# Nanobody edits against a Flavobacteriales toxin

The target is a toxin from a Flavobacteriales bacterium.

Target sequence: MRLIVSRAAADDLEGIWLYTVEHWSVEQADRYVRLILDAFDRIKRDPGAGKTFGHVRLGYLGLKAGSHVVFYRPDHTDRTIEIIRVLHGRMDPESRLKP

Starting nanobody, numbered sequentially along the chain: QVQLQESGGGLVQAGGSLRLSCTASGRIGNDKSIGWFRQAPGKEREFVATVSLRLRYTDYADSVKGRFTISRDNAKNTVYLQMNSLKPEDTAVYYCAAGNRLFVYTEDWFDYWGQGTQVTVSS

Folding the sequences together gives this model.
């Protein structure tokens, strides 16, 4: 199936890369983002690899990649998979990272 | 500012090979993604291939997968598209494009475009 990466998910990846560069190194950032891209490849091969959430939202699935979760939505009608977001596995960090 | 120039197009018989080059007037940094697109007469422009230069991650349209290979020569500031086992359906104007995103799949995410090079595959 074909991946459609949302603008928000692309922004998430770029933010993760920048954050990792700032706190560790470019080499670690490249490796870590590549680990997330490997999860994209796994989702493309097996759209059911992720887990549903406790409050299922219209077919959204999550697959763990390092410290992050790749949130995606398969669309079997269009034979596409939309990558929605790439968020840290601790779902509440968003509240603590807001200005 | 980056200016892109494609070269290497031409006329080739089916089953043949061509290598397209995309050369930038300015330095292509590792923060760029490079894409190849093509447009046949009377059709919409379609995605062919992309590479994230930072991540060394490549992807291809299903129609060209296994036949086309994207590569880079850092010393010459050039990205190549090796096209093997060409079919008449591959006939199109081929464009290279560059964008400032680490990861790109759609043409509207590319900011800089070349003028195109014609590839004609005869049966």
């Amino acid at each position: 199936m074909r991946l459609i990466v949302s603008r928000a998910a692309a922004d998430d990846l770029e933010g993760i890369w920048l954050y990792t560069v700032e706190h560790w190194s470019v080499e670690q950032a490249d490796r870590y983002v590549r680990l997330i891209l490997d999860a994209f490849d796994r989702i493309k091969r097996d759209p059911g690899a992720g887990k549903t959430f406790g409050h299922v939202r219209l077919g959204y699935l999550g697959l763990k990649a390092g410290s992050h979760v790749v949130f995606y939505r398969p669309d079997h009608t269009d034979r596409t998979i939309e990558i929605i977001r790439v968020l840290h596995g601790r779902m509440d960090p968003e509240s603590r990272l807001k200005p | 500012q980056v200016q892109l120039q494609e070269s290497g197009g031409g006329l080739v018989q089916a089953g043949g090979s061509l290598r397209l080059s995309c050369t930038a007037s300015g330095r292509i940094g590792n923060d760029k993604s490079i894409g190849w697109f093509r447009q046949a007469p009377g059709k919409e422009r379609e995605f062919v291939a992309t590479v994230s230069l930072r991540l060394r991650y490549t992807d291809y349209a299903d129609s060209v997968k296994g036949r086309f290979t994207i590569s880079r020569d850092n010393a010459k500031n050039t990205v190549y598209l090796q096209m093997n086992s060409l079919k008449p359906e591959d006939t199109a104007v081929y464009y290279c494009a560059a964008g400032n995103r680490l990861f790109v799949y759609t043409e509207d995410w590319f900011d800089y475009w070349g003028q195109g090079t014609q590839v004609t595959v005869s049966s």

All structures and binding effects are computed rather than measured, and may be mistaken.

## Design 1: leucine 55 to valine

Changing the binder's leucine 55 to valine essentially moves predicted binding nowhere. This CDR2 residue keeps its contact with target Leu37 and trades target Val33 for Asp30, while binder Tyr57 loses its hydrogen bond to target Asp41. The shorter side chain appears tolerated, but the starting nanobody remains the working design.

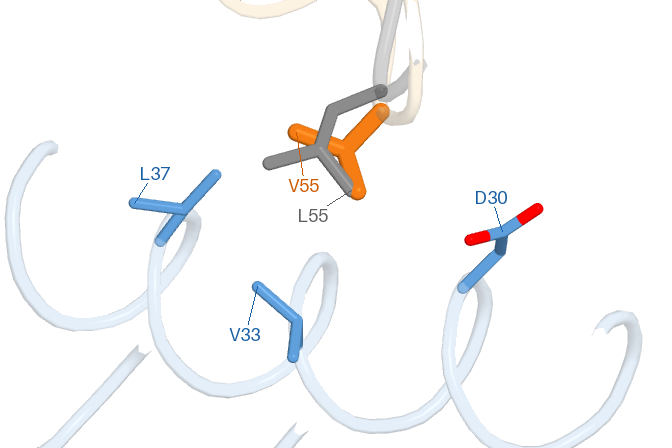
Leucine 55 to valine, with the old side chain gray, the new one orange, and target Asp30, Val33 and Leu37 blue. Each close-up shows one of several predicted models, with close polar atoms joined by dashes; some don't hold up in repeat predictions, and the text doesn't count them.

## Design 2: arginine 101 to proline

In terms of predicted binding, arginine 101 to proline makes the binder inferior to the working design. In CDR3, Arg101 forms salt bridges with target Asp11 and Glu14, despite lying near the target's positive Arg7. The variant cannot be placed reliably, but proline offers no charge for those acids and may also distort the loop.

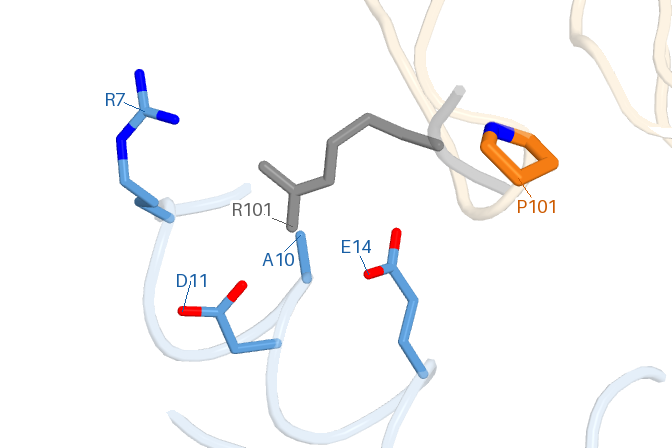
Arginine 101 to proline, overlaid on the earlier design's pose, with target Arg7, Ala10, Asp11 and Glu14.

## Design 3: tyrosine 57 to lysine, arginine 101 to glycine

These edits leave the binder's modelled hold looser than the working design's. Binder Tyr57, in CDR2, ordinarily rests against target Leu37 and hydrogen bonds to Asp41. The variant's contacts are uncertain, and the cost could come from losing that ring, the Arg101 salt bridges, or both.

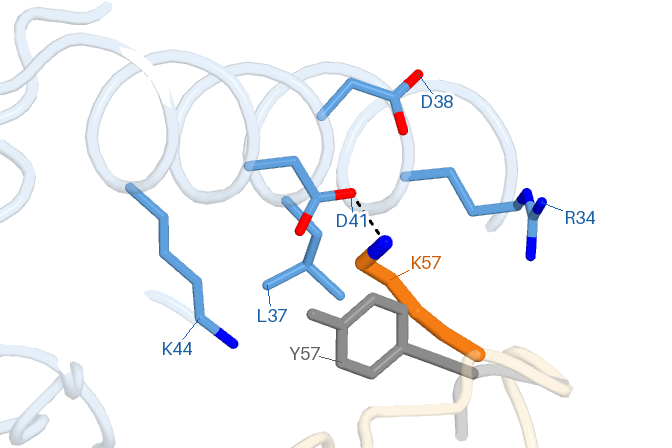
Tyrosine 57 to lysine, with target Arg34, Leu37, Asp38, Asp41 and Lys44.

## Design 4: leucine 55 to valine, tyrosine 105 to phenylalanine

Made in CDR2 and CDR3 respectively, these edits strengthen predicted binding. Without the tyrosine hydroxyl, Phe105 keeps target Val5 and also reaches Leu13. Val55 trades target Val33 and Leu37 for Asp30, while binder Phe103 gains target Glu14 and Val33.

Because valine alone is neutral in design 1, the gain probably reflects a less polar ring suiting a hydrophobic patch, although the edits may cooperate. Both enter the working design.

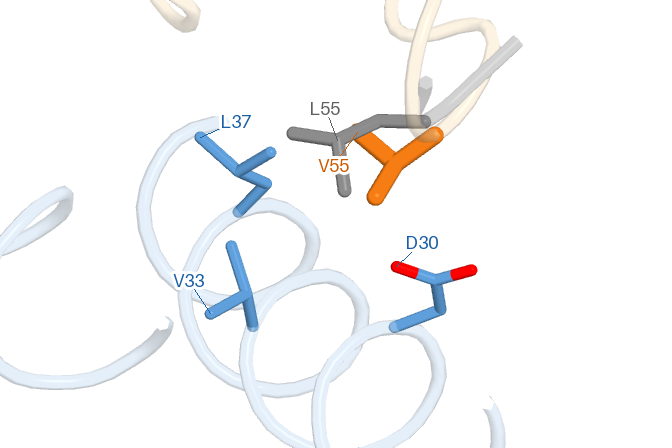
Leucine 55 to valine, with target Asp30, Val33 and Leu37.

## Design 5: valine 55 to isoleucine, tyrosine 57 to arginine

Overall, this pair pushes predicted binding downward. Ile55 contacts target Asp30 and Arg34, with a backbone hydrogen bond to the latter. Arg57 keeps target Leu37 and forms a salt bridge with Asp41. However, binder Asp59 loses its salt bridge to target Lys44, and binder Phe103 leaves target Leu37. These losses may outweigh the new charge pair.

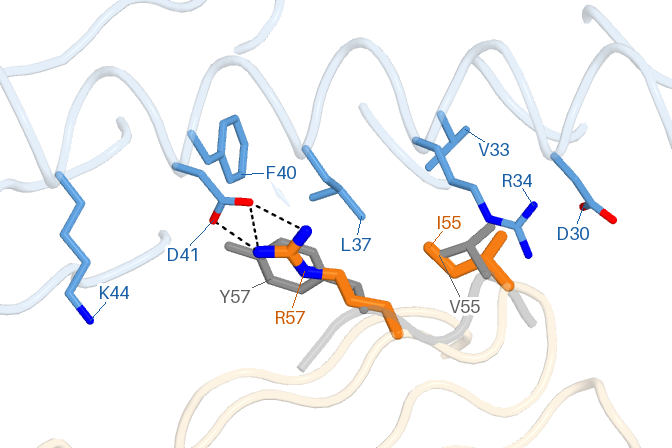
Tyrosine 57 to arginine and valine 55 to isoleucine, with target Asp30, Arg34, Leu37, Asp41 and Lys44.

## Design 6: arginine 56 to aspartate, tyrosine 57 to tryptophan, tryptophan 109 to glutamate

For binding the target, these edits are expected to make the binder superior to the working design. The broader ring of Trp57 retains target Leu37 and the hydrogen bond to Asp41, and adds Phe40. In CDR3, Glu109 replaces tryptophan's packing against target Ser6, Arg7 and Ala10 with a salt bridge to Arg7. Asp56 gives up a backbone hydrogen bond to target Arg34 and finds no lasting partner.

Elsewhere, binder Val55, Asp62 and Phe105 gain target Arg34, Met1 and Ala10 respectively, while binder Leu102 loses its backbone hydrogen bond to target Glu14. Wider aromatic packing and better charge matching are both plausible causes, but no edit is isolated. All three are carried forward.

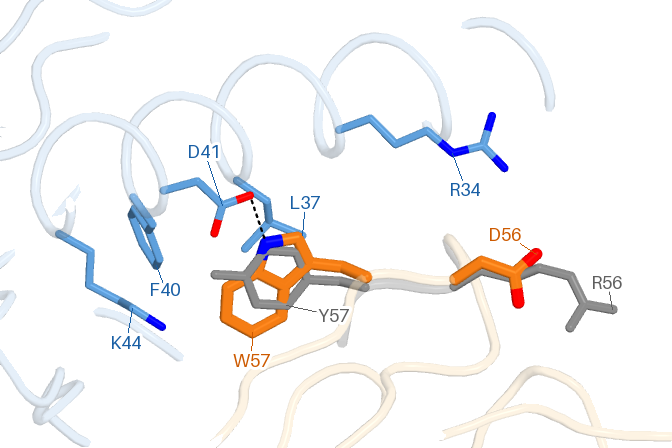
Tyrosine 57 to tryptophan and arginine 56 to aspartate, with target Arg34, Leu37, Phe40 and Asp41.

## Design 7: glutamate 109 to aspartate

Glutamate 109 to aspartate leaves the computed hold about as it was. The shorter acid preserves the salt bridge to target Arg7 and also lies against that residue, suggesting that either length serves. The working design keeps Glu109.

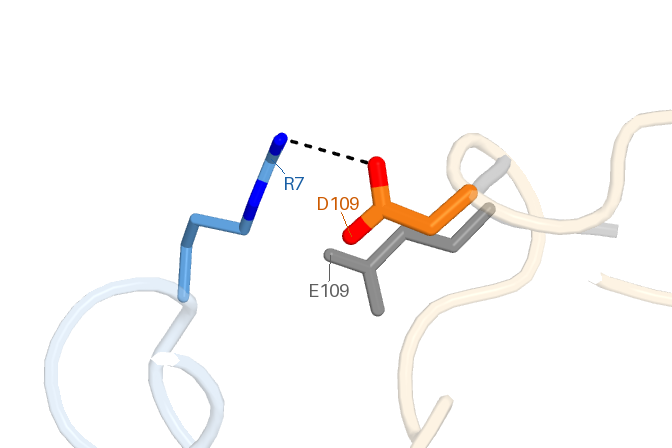
Glutamate 109 to aspartate, with target Arg7.

## Design 8: valine 55 to proline, phenylalanine 103 to leucine, aspartate 108 to tyrosine

Spread over two binder loops, these edits greatly weaken predicted binding. In the working design, Phe103 spans target Leu13, Glu14, Val33 and Leu37, Asp108 forms a salt bridge with target Arg7, and Val55 makes a backbone hydrogen bond to target Arg34. No dependable arrangement emerges for the variant, so reduced packing, lost charge and a constrained backbone are all possible causes.

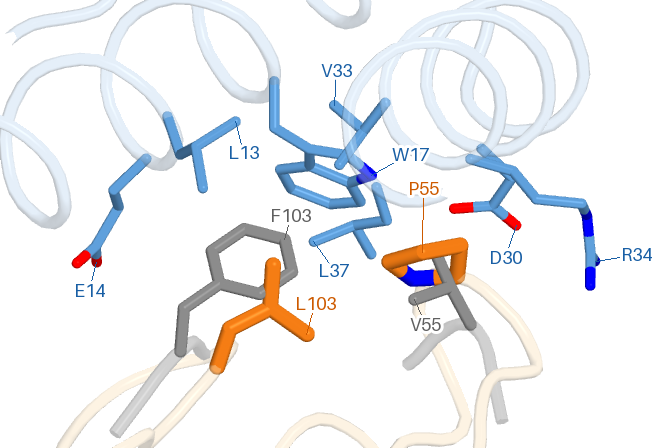
Phenylalanine 103 to leucine and valine 55 to proline, with target Leu13, Glu14, Val33, Arg34 and Leu37.

## Design 9: aspartate 59 to proline

Put simply, aspartate 59 to proline drives predicted binding down. This CDR2 position loses its salt bridge with target Lys44 and makes no stable replacement contact. Binder Asp62 leaves target Met1 and pairs with Lys44, which apparently does not compensate. Proline may also strain the backbone.

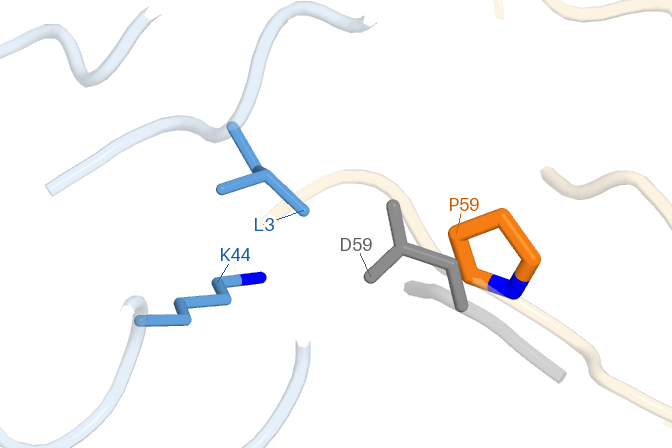
Aspartate 59 to proline, with target Leu3 and Lys44.

## Design 10: valine 55 to glycine, aspartate 59 to tyrosine, arginine 101 to phenylalanine

In predicted affinity, these edits make the binder far inferior to the working design. They remove the side chain that meets target Asp30 and Arg34, along with the charges that pair with target Lys44, Asp11 and Glu14. The variant's placement is unresolved, but neutral rings are presumably poor substitutes for those salt bridges.

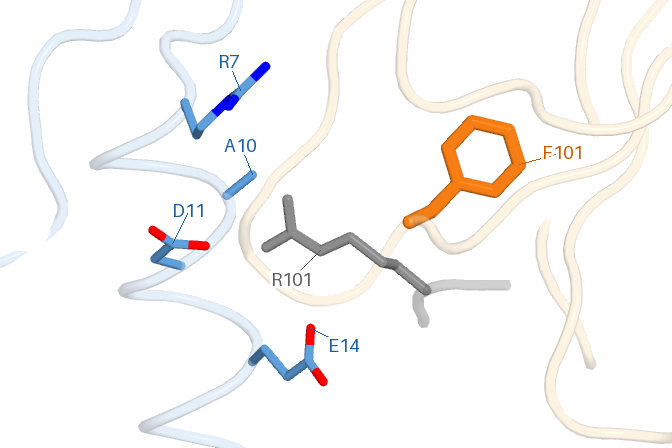
Arginine 101 to phenylalanine, overlaid on the earlier design's pose, with target Arg7, Ala10, Asp11 and Glu14.

## Design 11: valine 55 to phenylalanine, aspartate 59 to glycine, arginine 101 to histidine

This combination leaves the modelled grip far looser than the working design's. Phe55 spreads across target Trp17, Asp30, Val33, Arg34 and Leu37, but Gly59 abandons target Lys44, and His101 offers only a hydrogen bond to target Glu14 in place of arginine's salt bridges. Binder Trp57 also loses target Asp41. The extra packing seems unable to offset the lost polar contacts.

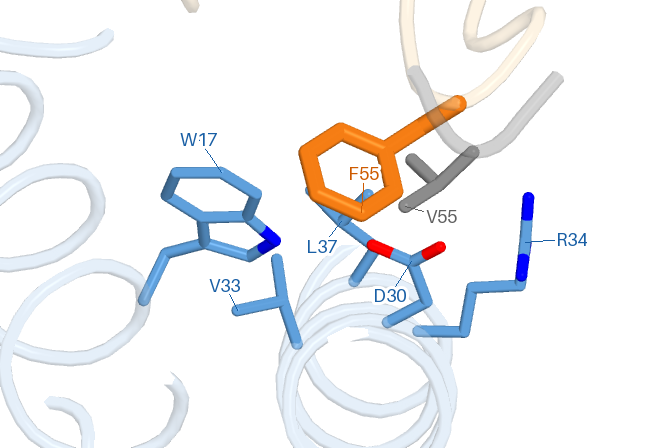
Valine 55 to phenylalanine, with target Trp17, Asp30, Val33, Arg34 and Leu37.

## Design 12: aspartate 59 to glycine, phenylalanine 103 to leucine

Both shrinking a binder side chain, these edits sharply weaken predicted binding. Gly59 again forfeits the bridge to target Lys44. Leu103 keeps target Leu37 but shifts from Leu13, Glu14 and Val33 to Val5 and Phe40, and binder Phe105 loses target Ala10. Leucine does not reproduce the ring's fit, although its share of the decline is unknown.

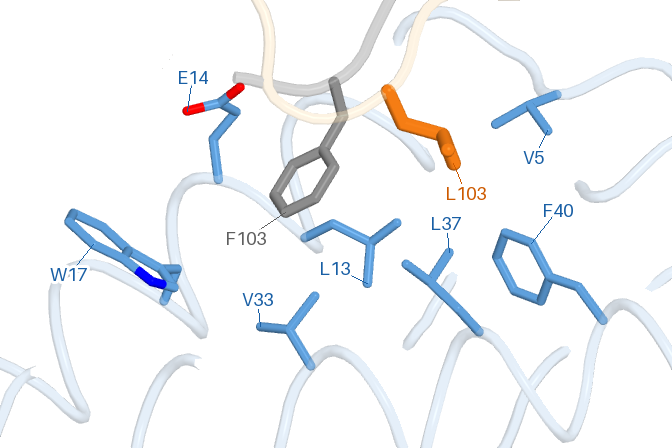
Phenylalanine 103 to leucine, with target Val5, Leu13, Glu14, Val33, Leu37 and Phe40.

## Design 13: arginine 54 to serine

On its own, arginine 54 to serine pushes predicted binding steeply downward. In CDR2, Arg54 lies against target Trp17 and Asp30 and forms a salt bridge with the latter. Serine manages only a hydrogen bond to Asp30, and binder Trp57 loses its packing against target Asp41. The site likely needs both reach and positive charge.

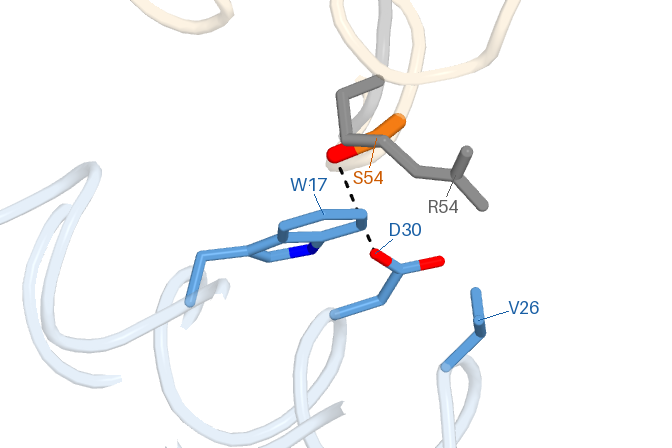
Arginine 54 to serine, with target Trp17, Val26 and Asp30.

## Design 14: valine 55 to isoleucine, tryptophan 57 to arginine

As a partner for the target, this variant is predicted to be inferior to the working design. Ile55 reproduces valine's contacts. Arg57 forms a salt bridge with target Asp41 but gives up Phe40, and the bridge between binder Asp59 and target Lys44 disappears, as in design 5. The contacts implicate arginine, although it is never tested without isoleucine.

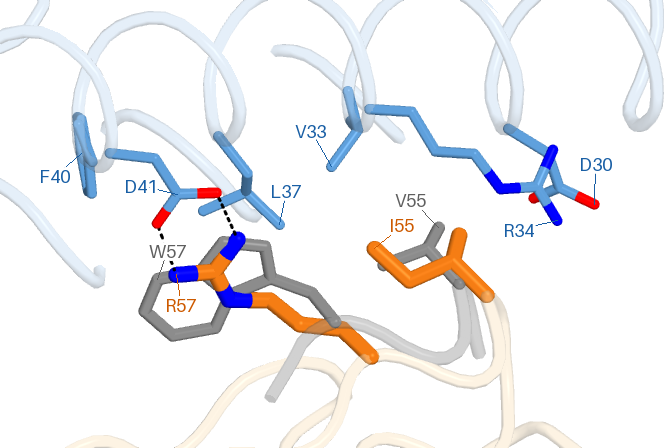
Tryptophan 57 to arginine and valine 55 to isoleucine, with target Asp30, Arg34, Leu37, Phe40 and Asp41.

## Design 15: arginine 54 to lysine, tryptophan 57 to tyrosine, threonine 106 to aspartate

Relative to the working design, these edits leave the expected hold looser. Lys54 preserves arginine's contacts with target Trp17 and Asp30, while Tyr57 keeps target Leu37 and Asp41 but misses Phe40. Binder position 106 stays peripheral, grazing target Arg7 instead of Val5. The smaller ring may contribute, but the effects cannot be separated.

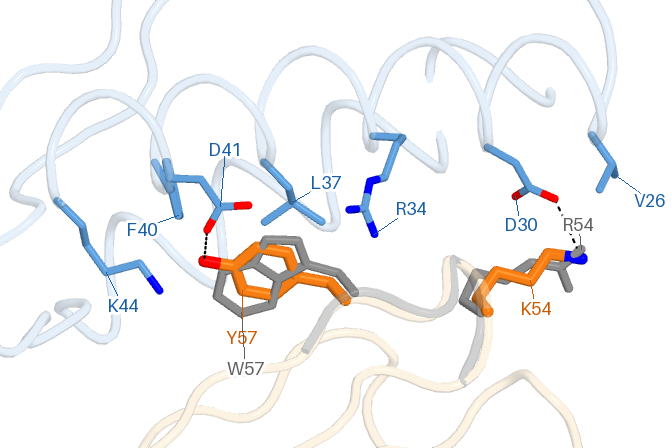
Tryptophan 57 to tyrosine and arginine 54 to lysine, with target Asp30, Leu37, Phe40 and Asp41.

## Design 16: arginine 54 to serine, tryptophan 57 to tyrosine

Confined to CDR2, these edits greatly weaken computed binding. Ser54 loses target Trp17 and reduces the Asp30 salt bridge to a hydrogen bond, and Tyr57 again falls short of target Phe40. Serine alone causes a large decline in design 13, so it could explain most of this one.

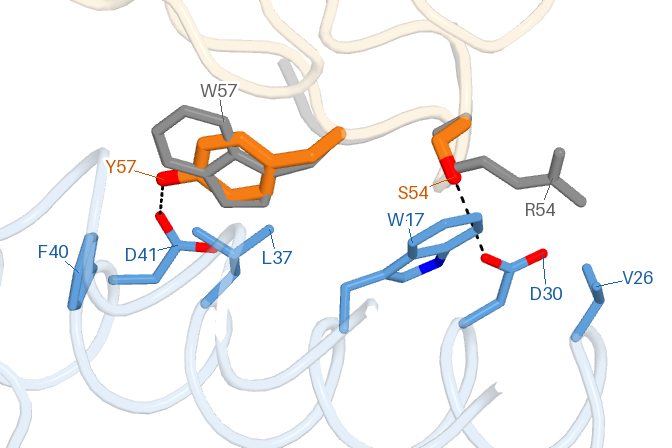
Tryptophan 57 to tyrosine and arginine 54 to serine, with target Trp17, Asp30, Leu37, Phe40 and Asp41.

## Design 17: phenylalanine 103 to asparagine

In short, phenylalanine 103 to asparagine sends predicted binding far lower. The small polar amide sustains none of the ring's contacts with target Leu13, Glu14, Val33 and Leu37. Binder Leu102 also loses target Trp17, and binder Phe105 loses target Ala10 and Leu13. Phe103 therefore appears to anchor this stretch of CDR3.

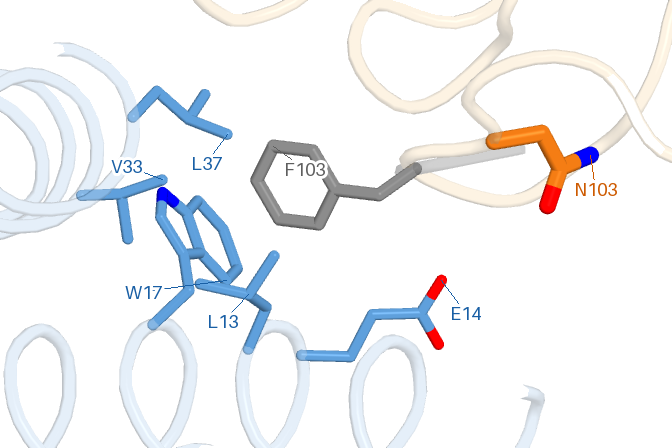
Phenylalanine 103 to asparagine, with target Leu13, Glu14, Trp17, Val33 and Leu37.

## Design 18: leucine 102 to arginine

In terms of modelled binding, leucine 102 to arginine makes the binder superior to the working design. Arg102, in CDR3, keeps leucine's packing against target Glu14 and Trp17, and adds a salt bridge and a backbone hydrogen bond to Glu14. Binder Phe103 also gains target Trp17.

The salt bridges from binder Arg101 to target Glu14 and from binder Glu109 to target Arg7 are lost. The exchange probably pays because arginine supplies both a long packing surface and a complementary charge. The edit is kept.

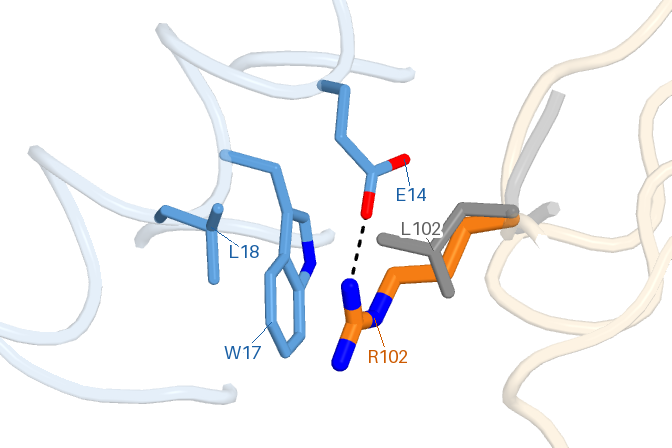
Leucine 102 to arginine, with target Glu14, Trp17 and Leu18.

## The final design and what the predictions favor

Design 18 is the best overall, with a confidently modelled interface and far stronger predicted binding than the starting nanobody. It carries Val55, Asp56, Trp57, Arg102, Phe105 and Glu109.

Final sequence: QVQLQESGGGLVQAGGSLRLSCTASGRIGNDKSIGWFRQAPGKEREFVATVSLRVDWTDYADSVKGRFTISRDNAKNTVYLQMNSLKPEDTAVYYCAAGNRRFVFTEDEFDYWGQGTQVTVSS

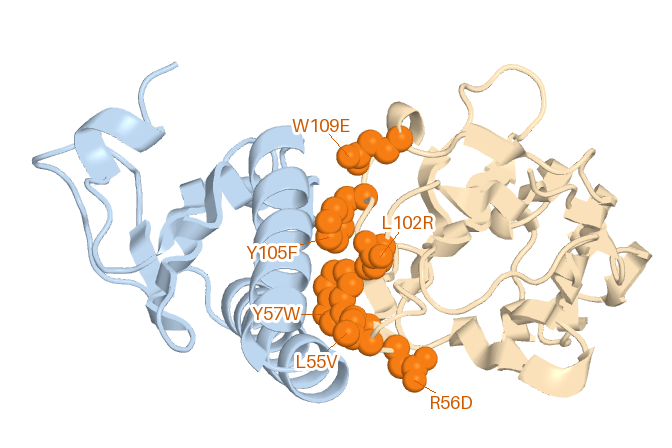
The final complex, with the target pale blue, the binder pale orange and side chains that differ from the start as orange spheres.

The predictions favor aromatic side chains over the target's hydrophobic surface. Binder Phe103 sits among target Leu13, Trp17, Val33 and Leu37, and binder Phe105 covers target Val5, Ala10 and Leu13. Binder Trp57 reaches target Leu3, Leu37 and Phe40 while hydrogen bonding to Asp41, although its benefit is seen only alongside other edits.

Around these rings, they favor complementary charges. Binder Arg54, Arg101 and Arg102 pair with target Asp30, Asp11 and Glu14 respectively, with Arg54 and Arg102 also lying against target Trp17. Binder Asp59 and Asp108 meet target Lys44 and Arg7. There is some latitude at binder position 55, for leucine or valine, and at 109, for either acid.

The predictions argue against small polar residues at binder positions 54 and 103, and against proline at 59 or 101. Less directly, the combined edits discourage a positive charge at 57, leucine at 103, and giving up the charges at 59 and 101, even for more packing elsewhere.